Redesigning a minibinder for a MobA-like NTP transferase domain

The target is a MobA-like NTP transferase domain-containing protein from Sulfolobaceae.

Target sequence: MKAIIMAGGKGTRLSPMKPFLEVCGKPMIQRVYDIAHKFAETVFIATVPSNPVYIEIVKTFNNVILTSGKGYEFDVIEAINRVGFPVLVFPSDTPFIPDRAIYTLLACQRDICTLFSRGKYVGISFWRKFGDDYEDVAIDYEISNVNTKEDLEKINKSCI

Starting binder sequence: MSVVERIGRLLERIENSEFLSEFNDRLQEADNDKEKVRKAVEELLEKYGDKEPAIKELLEVLLEVLGDPEFDEIMDQAEMLVGRAIRKLAQR

Backbone model:
Amino acid sequence: MKAIIMAGGKGTRLSPMKPFLEVCGKPMIQRVYDIAHKFAETVFIATVPSNPVYIEIVKTFNNVILTSGKGYEFDVIEAINRVGFPVLVFPSDTPFIPDRAIYTLLACQRDICTLFSRGKYVGISFWRKFGDDYEDVAIDYEISNVNTKEDLEKINKSCI
Amino acid sequence: MSVVERIGRLLERIENSEFLSEFNDRLQEADNDKEKVRKAVEELLEKYGDKEPAIKELLEVLLEVLGDPEFDEIMDQAEMLVGRAIRKLAQR
């Protein structure tokens, strides 16, 4: 199994270095990396060369993929083309992902399976091949994305 | 049905590839700037609003989203869903 963490986002509402902001004493992207590595022997980080975070990513991680920044879905396709199948895809802003969420996703038999939590896409997906055979895998519990200062403050309070 | 689910369903109904491509380009350029999004939606509504009912409905939903407290998140989701719709249409 291989995994990709998408770290090429534009227009951050919180910080140009958002993936490296600390959650409970550890960089957020490192928390996602550690989760991904439970399920994948090789974890890649996808980023855009013009992104402010690029230099810190290449200093921190060995397996880095460059994408065009033309849009999330296009960047995911570009990254998967470099990595191959099967592959798990993660955002860089979900520091706490329960193992059961990944097991639920992996149980999906479609070619492309995407986690859908309480009316929104979390950014976690599983790809067996390209195509149009998508399933939105619903879960009834929240997986928190950290997008705002308020989100960061709230999640850091739950460490205790 | 959430706003994100509604946007996704409308995008799945749209068959005009020129609209989807132009819509994606305008959303990328806008980068979640509300005034740029409003301008893009209004211009696209004028150009494509009578082409397909789903196009008009989608663009009207986005005008409502401009006032939504979850605007940034909804727009991030819409950008992902547009890319998915373009790729699915190209597979047919």
């Amino acid at each position: 199994m291989k995994a990709i963490i998408m770290a090429g986002g534009k227009g951050t509402r919180l910080s140009p270095m958002k993936p490296f902001l600390e959650v409970c004493g550890k960089p957020m992207i490192q928390r996602v990396y550690d989760i991904a590595h439970k399920f994948a022997e090789t974890v890649f980080i996808a980023t855009v060369p013009s992104n402010p975070v690029y230099i810190e990513i290449v200093k921190t991680f060995n397996n880095v993929i460059l994408t065009s920044g033309k849009g999330y879905e296009f960047d995911v396709i570009e990254a998967i083309n470099r990595v191959g199948f099967p592959v798990l895809v993660f955002p860089s802003d979900t520091p706490f992902i329960p193992d059961r969420a990944i097991y639920t996703l992996l149980a999906c038999q479609r070619d492309i399976c995407t986690l859908f939590s309480r009316g929104k896409y979390v950014g976690i997906s599983f790809w067996r091949k390209f195509g149009d055979d998508y399933e939105d895998v619903a879960i009834d519990y929240e997986i928190s994305n950290v997008n705002t200062k308020e989100d960061l403050e709230k999640i850091n309070k739950s460490c205790i | 049905m959430s706003v994100v689910e509604r946007i996704g369903r409308l995008l799945e109904r749209i068959e005009n590839s020129e609209f989807l491509s132009e819509f994606n380009d305008r959303l990328q350029e806008a980068d979640n700037d509300k005034e740029k999004v409003r301008k893009a939606v209004e211009e696209l509504l004028e150009k494509y609003g009578d082409k397909e009912p789903a196009i008009k409905e989608l663009l009207e939903v986005l005008l409502e989203v401009l006032g939504d407290p979850e605007f940034d998140e909804i727009m991030d989701q819409a950008e992902m869903l547009v890319g998915r719709a373009i790729r699915k249409l190209a597979q047919r």

All structures and outcomes here are computed predictions, not laboratory measurements.

1. The first candidate changes Q to R at position 28, in the binder's second helix, where the glutamine rests against the target's K70. As a result, predicted affinity holds about level. The arginine hydrogen-bonds to the target backbone at G69 and K70, but it also brings a positive charge near the target's K10, which may cancel the benefit. The starting design remains the parent, the best design so far and the basis for the next candidate.

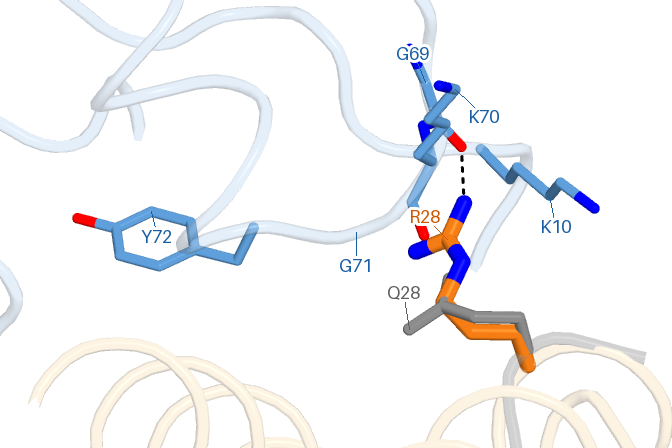
Q to R at position 28, with the old side chain in gray, the new one in orange, and target residues including K10, G69 and K70 in blue. Only one of the repeated predictions is pictured each time, with dashes for its possible hydrogen bonds; only those that persist from model to model count as bonds in the text.

2. Next come D to H at position 31, in a loop, and G to R at position 83, in helix 5. D31 contacts the target's K10, while G83 only grazes its E73 and F74. Once both are in place, the binder is predicted to bind more loosely. It sits differently, with H31 against the target's K120 and R83 against its E73, F116 and Y121, forming a salt bridge to its D136. Arginine may not fit the original arrangement, though either replacement could be responsible. Neither is kept.

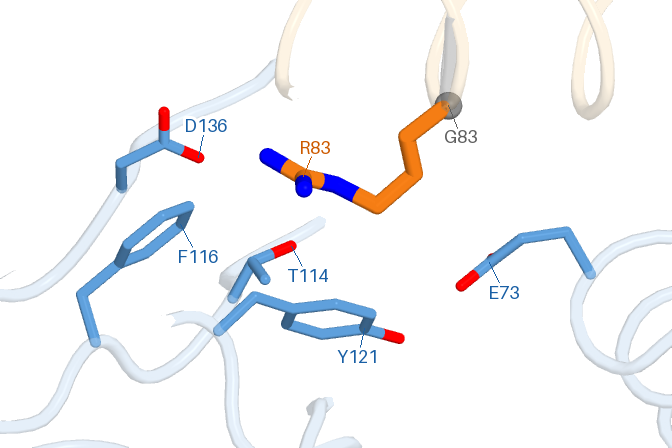
G to R at position 83 near target E73, F116, Y121 and D136, with the old binder overlaid on the new pose.

3. This candidate changes V to L at position 4, where helix 1 meets the target's Y121. As far as predicted binding goes, the replacement is detrimental. Leucine still touches Y121, but binder S2 loses its hydrogen bond to target G119, binder E5 leaves target F116, and binder D72 loses its salt bridge to target R13. The longer side chain may nudge the binder out of position. V4 stays.

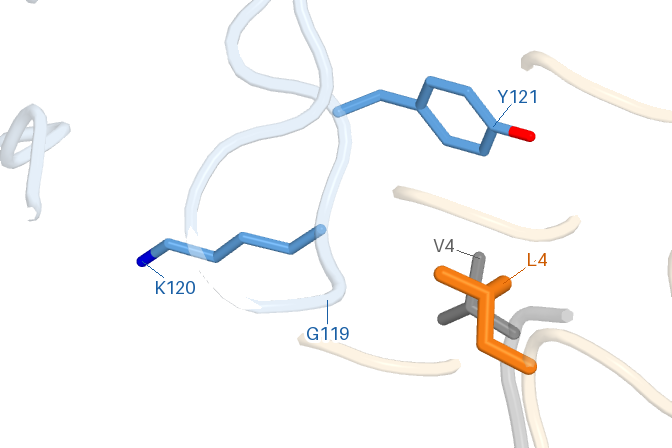
V to L at position 4, beside target G119, K120 and Y121.

4. Here Q to M at position 28 accompanies K to L at position 88, in helix 5. Q28 lies against the target's K70, and K88 against its D132 and Y134. This variant is expected to gain affinity, and it becomes the parent. M28 now contacts target G71, and L88 keeps both of the lysine's partners. Target Y134 also trades a hydrogen bond with binder R87 for one with binder E12. Nonpolar side chains may be easier to bury at these sites, but neither replacement can be credited alone.

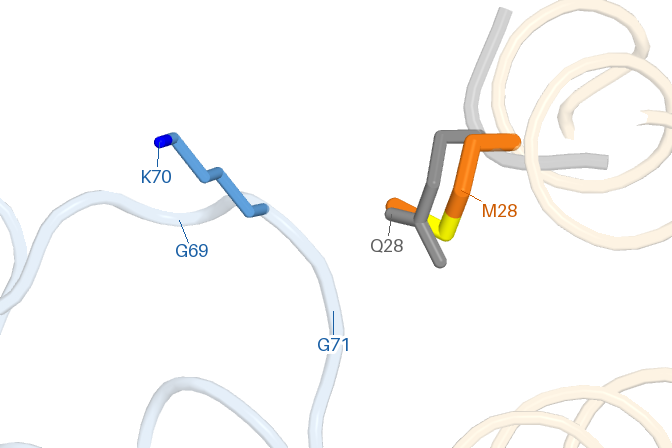
Q to M at position 28, beside target G69, K70 and G71.

5. The replacement is R to H at position 87, in helix 5. On the target, the arginine forms a salt bridge with E73, touches I77 and W127, and hydrogen-bonds to the backbone of G131. With histidine there, computed affinity is about unchanged. H87 keeps only the I77 contact, while binder R84 settles against target E73, perhaps making up for some of the loss. The parent keeps R87.

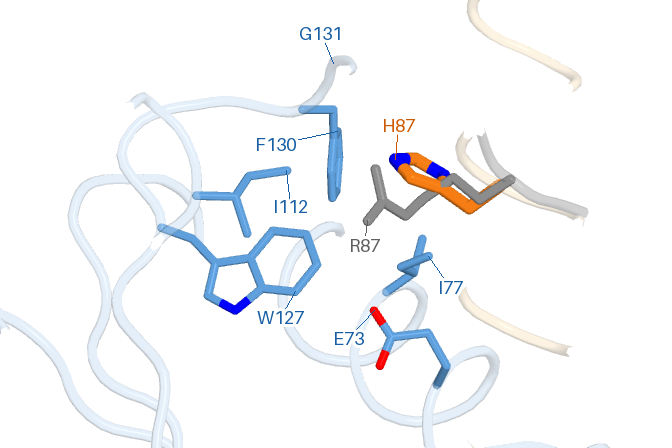
R to H at position 87, among target E73, I77, W127 and G131.

6. This candidate pairs D to E at position 72 with L to I at position 88, both in helix 5. In the parent, D72 touches the target's R13, and L88 its D132 and Y134. Once the pair is introduced, the modelled binder holds the target much as before. E72 adds a salt bridge to R13, while I88 retains Y134 and lets go of D132. The effects may be small or may offset each other, and neither replacement goes forward.

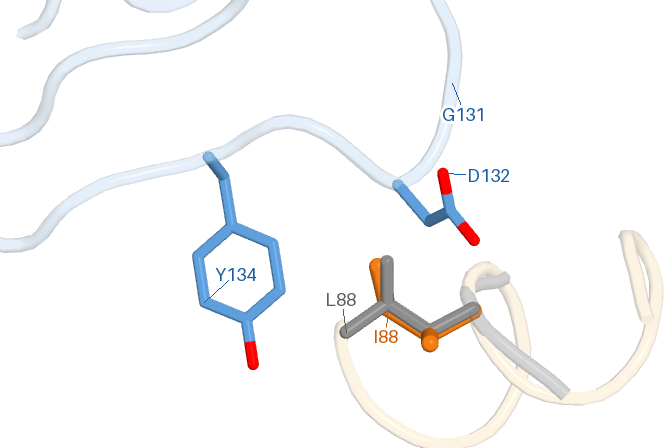
L to I at position 88, beside target G131, D132 and Y134.

7. Now come D to N at position 31 and Q to Y at position 77, in helix 5. In this parent, D31 forms a salt bridge with the target's K10, while Q77 touches its K120 and Y121 and hydrogen-bonds to the Y121 backbone. For predicted binding, the pair is severely detrimental and is dropped. N31 still touches K10 but has no charge to pair with it. Y77 keeps the glutamine's contacts and binder M28 reaches target K70, yet binder S2 loses its hydrogen bond to target G119. The missing charge, the bulky ring or both could be the cause.

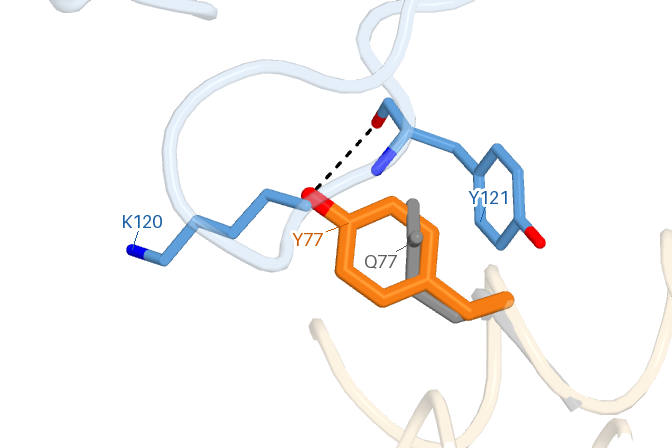
Q to Y at position 77, beside target K120 and Y121.

8. The next replacement, R to T at position 87, removes the long side chain that reaches the target's E73, I77, W127 and G131. The variant is expected to roughly match the parent's affinity. Like histidine, threonine touches only I77, and binder R84 again meets target E73. This suggests that the arginine's polar contacts bring little net benefit, possibly because forming them means giving up water. The parent is unchanged.

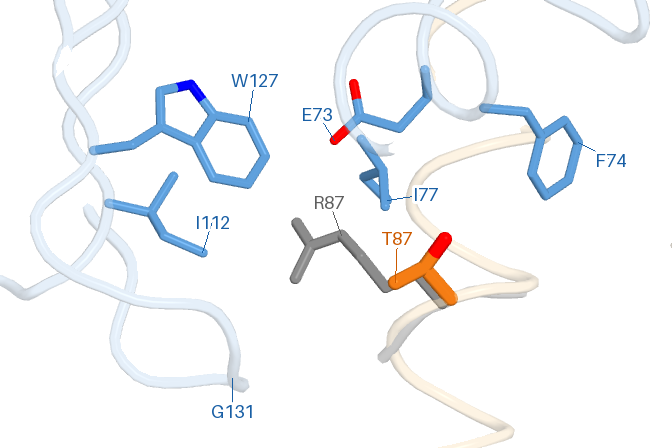
R to T at position 87, among target E73, I77, W127 and G131.

9. This candidate changes L to V at position 88, shortening the side chain that lies on the target's D132 and Y134. Predicted affinity holds after the replacement. Valine loses D132 but stays against Y134, as isoleucine does, so the aromatic residue looks like the more useful partner for a nonpolar side chain here. L88 is retained.

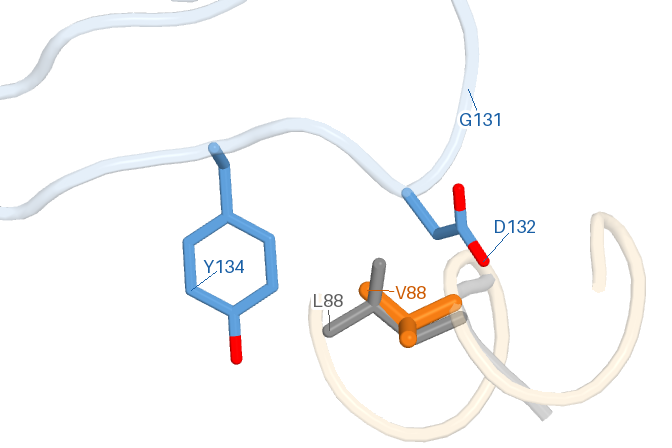
L to V at position 88, beside target G131, D132 and Y134.

10. In helix 1, E to L at position 5 alters a residue that leans on the target's F116. Once leucine is in place, the binder is predicted to bind about as tightly as before. L5 touches the same ring, and binder M28 picks up target K70. Leucine is a natural partner for phenylalanine, but the carbon stem of glutamate may already supply similar contact. E5 stays.

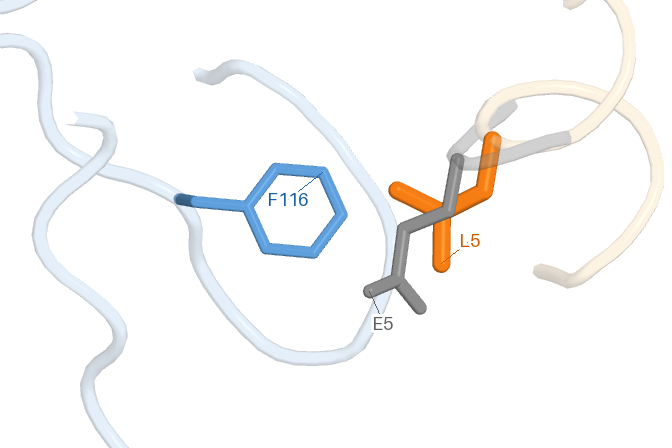
E to L at position 5, beside target F116.

11. Two neighbours change together: R to M at position 87 and L to G at position 88. R87 contacts the target's E73, I77, W127 and G131, and L88 its D132 and Y134. In terms of modelled binding, the combination is detrimental and is set aside. M87 lies against target F74 and I77, and binder R84 meets target E73, but G88 has no stable contact and binder E12 loses its hydrogen bond to Y134. Since position 87 tolerates other residues, glycine is the likelier cause: it uncovers Y134 and tends to destabilize helices.

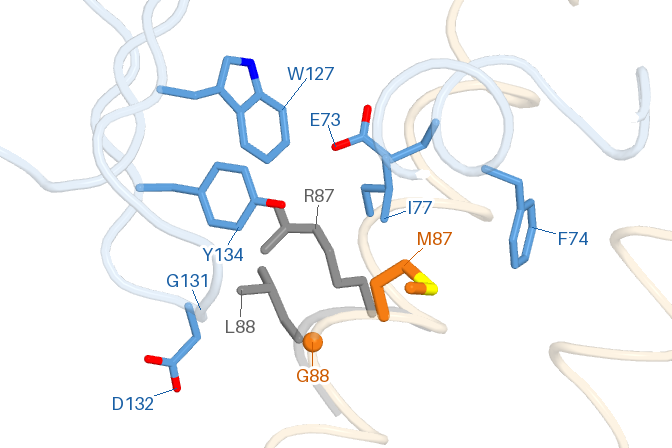
R to M at position 87 and L to G at position 88, near target E73, F74, I77 and Y134.

12. This candidate combines R to D at position 84 with R to L at position 87, both in helix 5. R84 rests on the target's Y134 and forms a salt bridge with its D136, while R87's contacts include a salt bridge with its E73. The variant is predicted to lose a great deal of affinity and is discarded. Its placement on the target is too uncertain to describe new contacts. Plausibly, removing two positive charges and adding a negative one suits this acidic patch poorly.

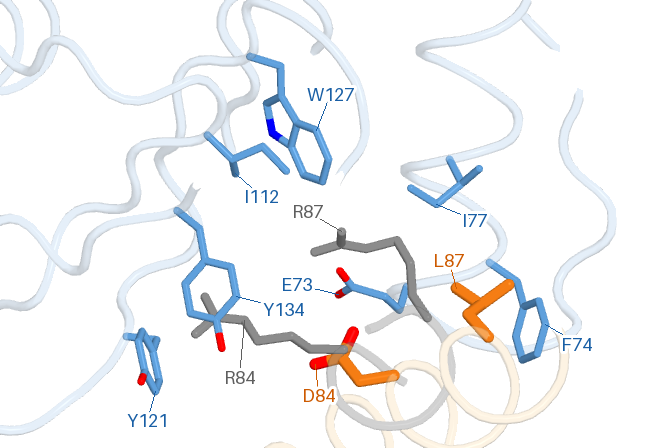
R to D at position 84 and R to L at position 87, with target E73, F74, I77 and Y134.

13. The replacement is Q to N at position 77, where glutamine touches the target's K120 and Y121 and hydrogen-bonds to the Y121 backbone. As a result, predicted affinity increases, and this candidate becomes the parent. Asparagine keeps both interactions with Y121 and leaves K120. Elsewhere, binder M28 gains target K70 and binder Q91 hydrogen-bonds to the backbone of target D132, while binder R87 parts from target W127. Making the same hydrogen bond with a shorter amide may let the helix sit more comfortably.

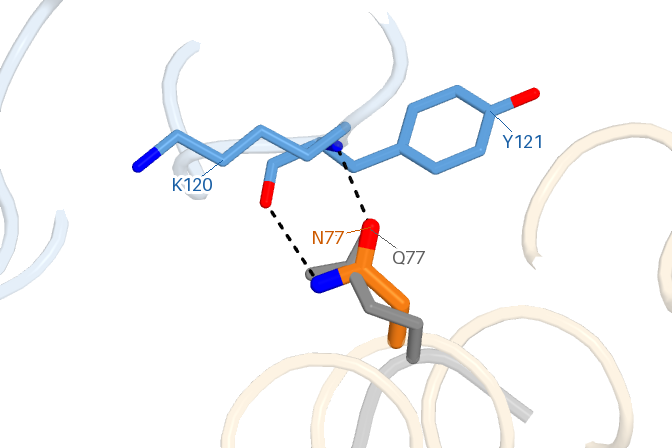
Q to N at position 77, beside target K120 and Y121.

14. Next are D to L at position 72 and D to P at position 76, in helix 5, where both aspartates form salt bridges with the target's R13. Once both are replaced, the binder is expected to bind much as before. L72 only brushes target N147 and T148, and P76 makes no lasting contact. Binder E73 comes near the like-charged target D151, and binder Q91 loses its hydrogen bond. The contacts do not explain this tolerance, though it suggests the R13 bridges are dispensable. The parent keeps both aspartates.

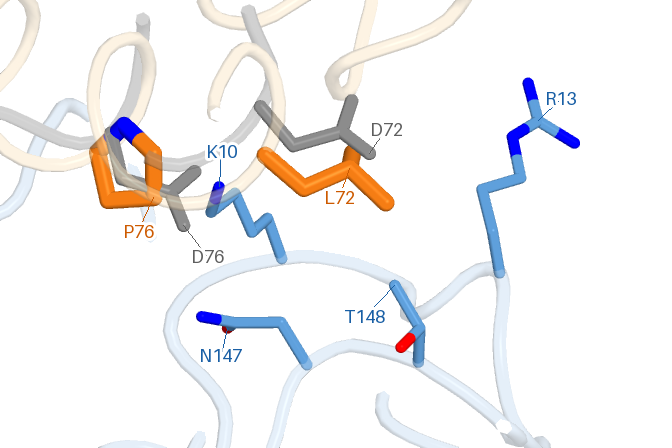
D to L at position 72 and D to P at position 76, near target R13, N147 and T148.

15. This candidate changes only R to N at position 84, where arginine lies on the target's Y134 and pairs with its D136. As far as predicted binding goes, the replacement is strongly detrimental. Asparagine loses both partners and touches target E73 instead, and binder Q91's hydrogen bond to target D132 disappears. Together with candidate 12, this suggests that the site needs arginine's reach and positive charge. R84 stays.

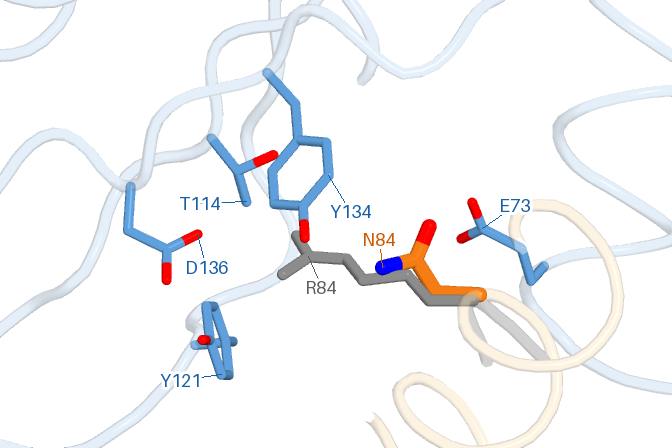
R to N at position 84, among target E73, Y134 and D136.

16. Here I to V at position 86 joins L to F at position 88, both in helix 5. I86 touches the target's F74, and L88 its D132 and Y134. The variant is expected to lose affinity and is not kept. V86 still reaches F74, but F88 contacts only D132, and binder N24 and Q91 lose their hydrogen bonds to the target backbone at K70 and D132. Leaving Y134 may be costly, as in candidate 11, although the smaller valine could also contribute.

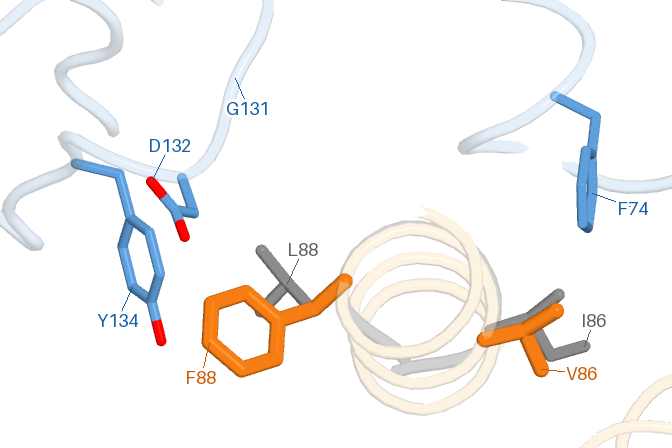
I to V at position 86 and L to F at position 88, near target F74, D132 and Y134.

17. The replacement D to Q at position 76 removes a charge that pairs with the target's R13. Computed affinity stays about the same after the change. Glutamine hydrogen-bonds to target N147 instead. That may be a fair trade, but candidate 14 suggests that the salt bridge contributes little to begin with. The parent keeps D76.

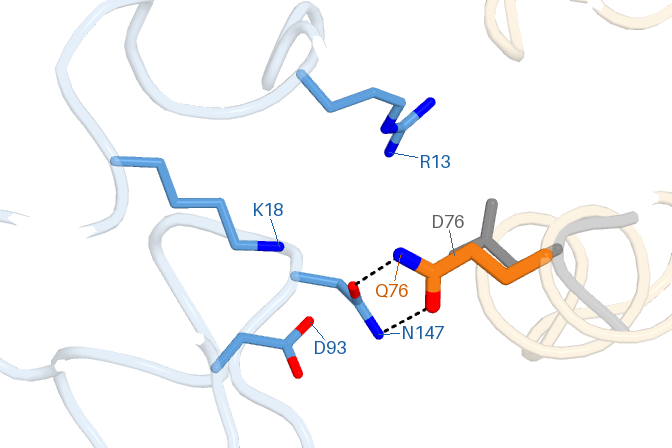
D to Q at position 76, near target R13 and N147.

18. This candidate combines S to T at position 2, in the opening loop, with G to L at position 83. S2 touches the target's G119 and hydrogen-bonds to its backbone, while G83 just skims target E73 and F74. Once both are introduced, the binder is predicted to bind far more loosely, so the parent stands. T2 hardly reaches G119, L83 presses against target G71, E73 and F74, and binder N24 loses its hydrogen bond to target K70. As in candidate 2, a large residue at 83 may wedge the surfaces apart, but its effect is not isolated.

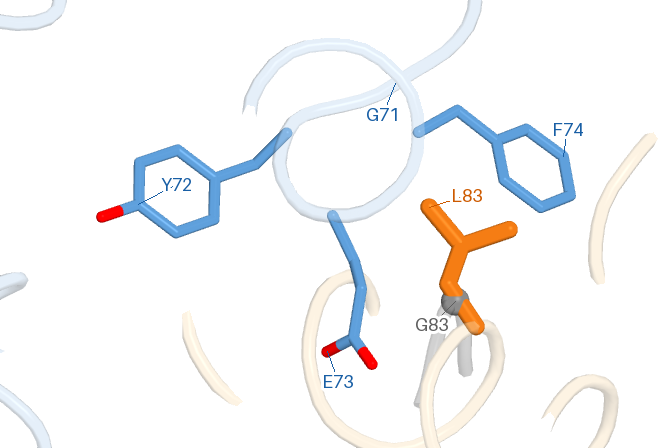
G to L at position 83, beside target G71, Y72, E73 and F74.

The best design overall is candidate 13, which carries Q to M at position 28, Q to N at position 77 and K to L at position 88. It is predicted to bind far better than the starting design, with a confidently modelled interface.

Final binder sequence: MSVVERIGRLLERIENSEFLSEFNDRLMEADNDKEKVRKAVEELLEKYGDKEPAIKELLEVLLEVLGDPEFDEIMDNAEMLVGRAIRLLAQR

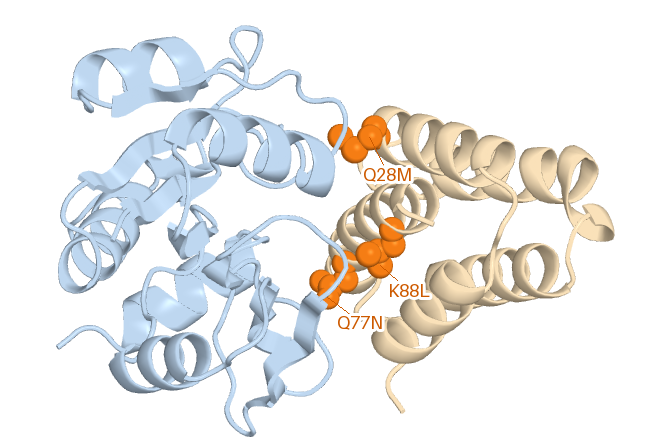
The whole final complex, with the target in pale blue, the binder in pale orange and the side chains that differ from the start as orange spheres.

The predictions favor an interface carried by the binder's helix 5. The clearest need is a long, positive side chain at position 84, lying on target Y134 and pairing with target D136. At position 77 they favor a short amide that hydrogen-bonds to the backbone of target Y121, a residue also contacted by the binder's nonpolar V4, M80 and L81. Position 88 suits an aliphatic side chain that reaches target Y134, with leucine, isoleucine and valine all appearing acceptable. Methionine at 28, beside target K70 and G71, is favored in combination with L88.

Binder positions 5, 72, 76 and 87 look more forgiving, even where they form salt bridges. The predictions argue against replacing R84 with a short neutral or acidic residue, and against enlarging V4 to leucine. With less certainty, because the evidence comes from paired replacements, they favor keeping the binder's S2, D31 and I86, and avoiding bulk at 83, tyrosine at 77, and glycine or phenylalanine at 88.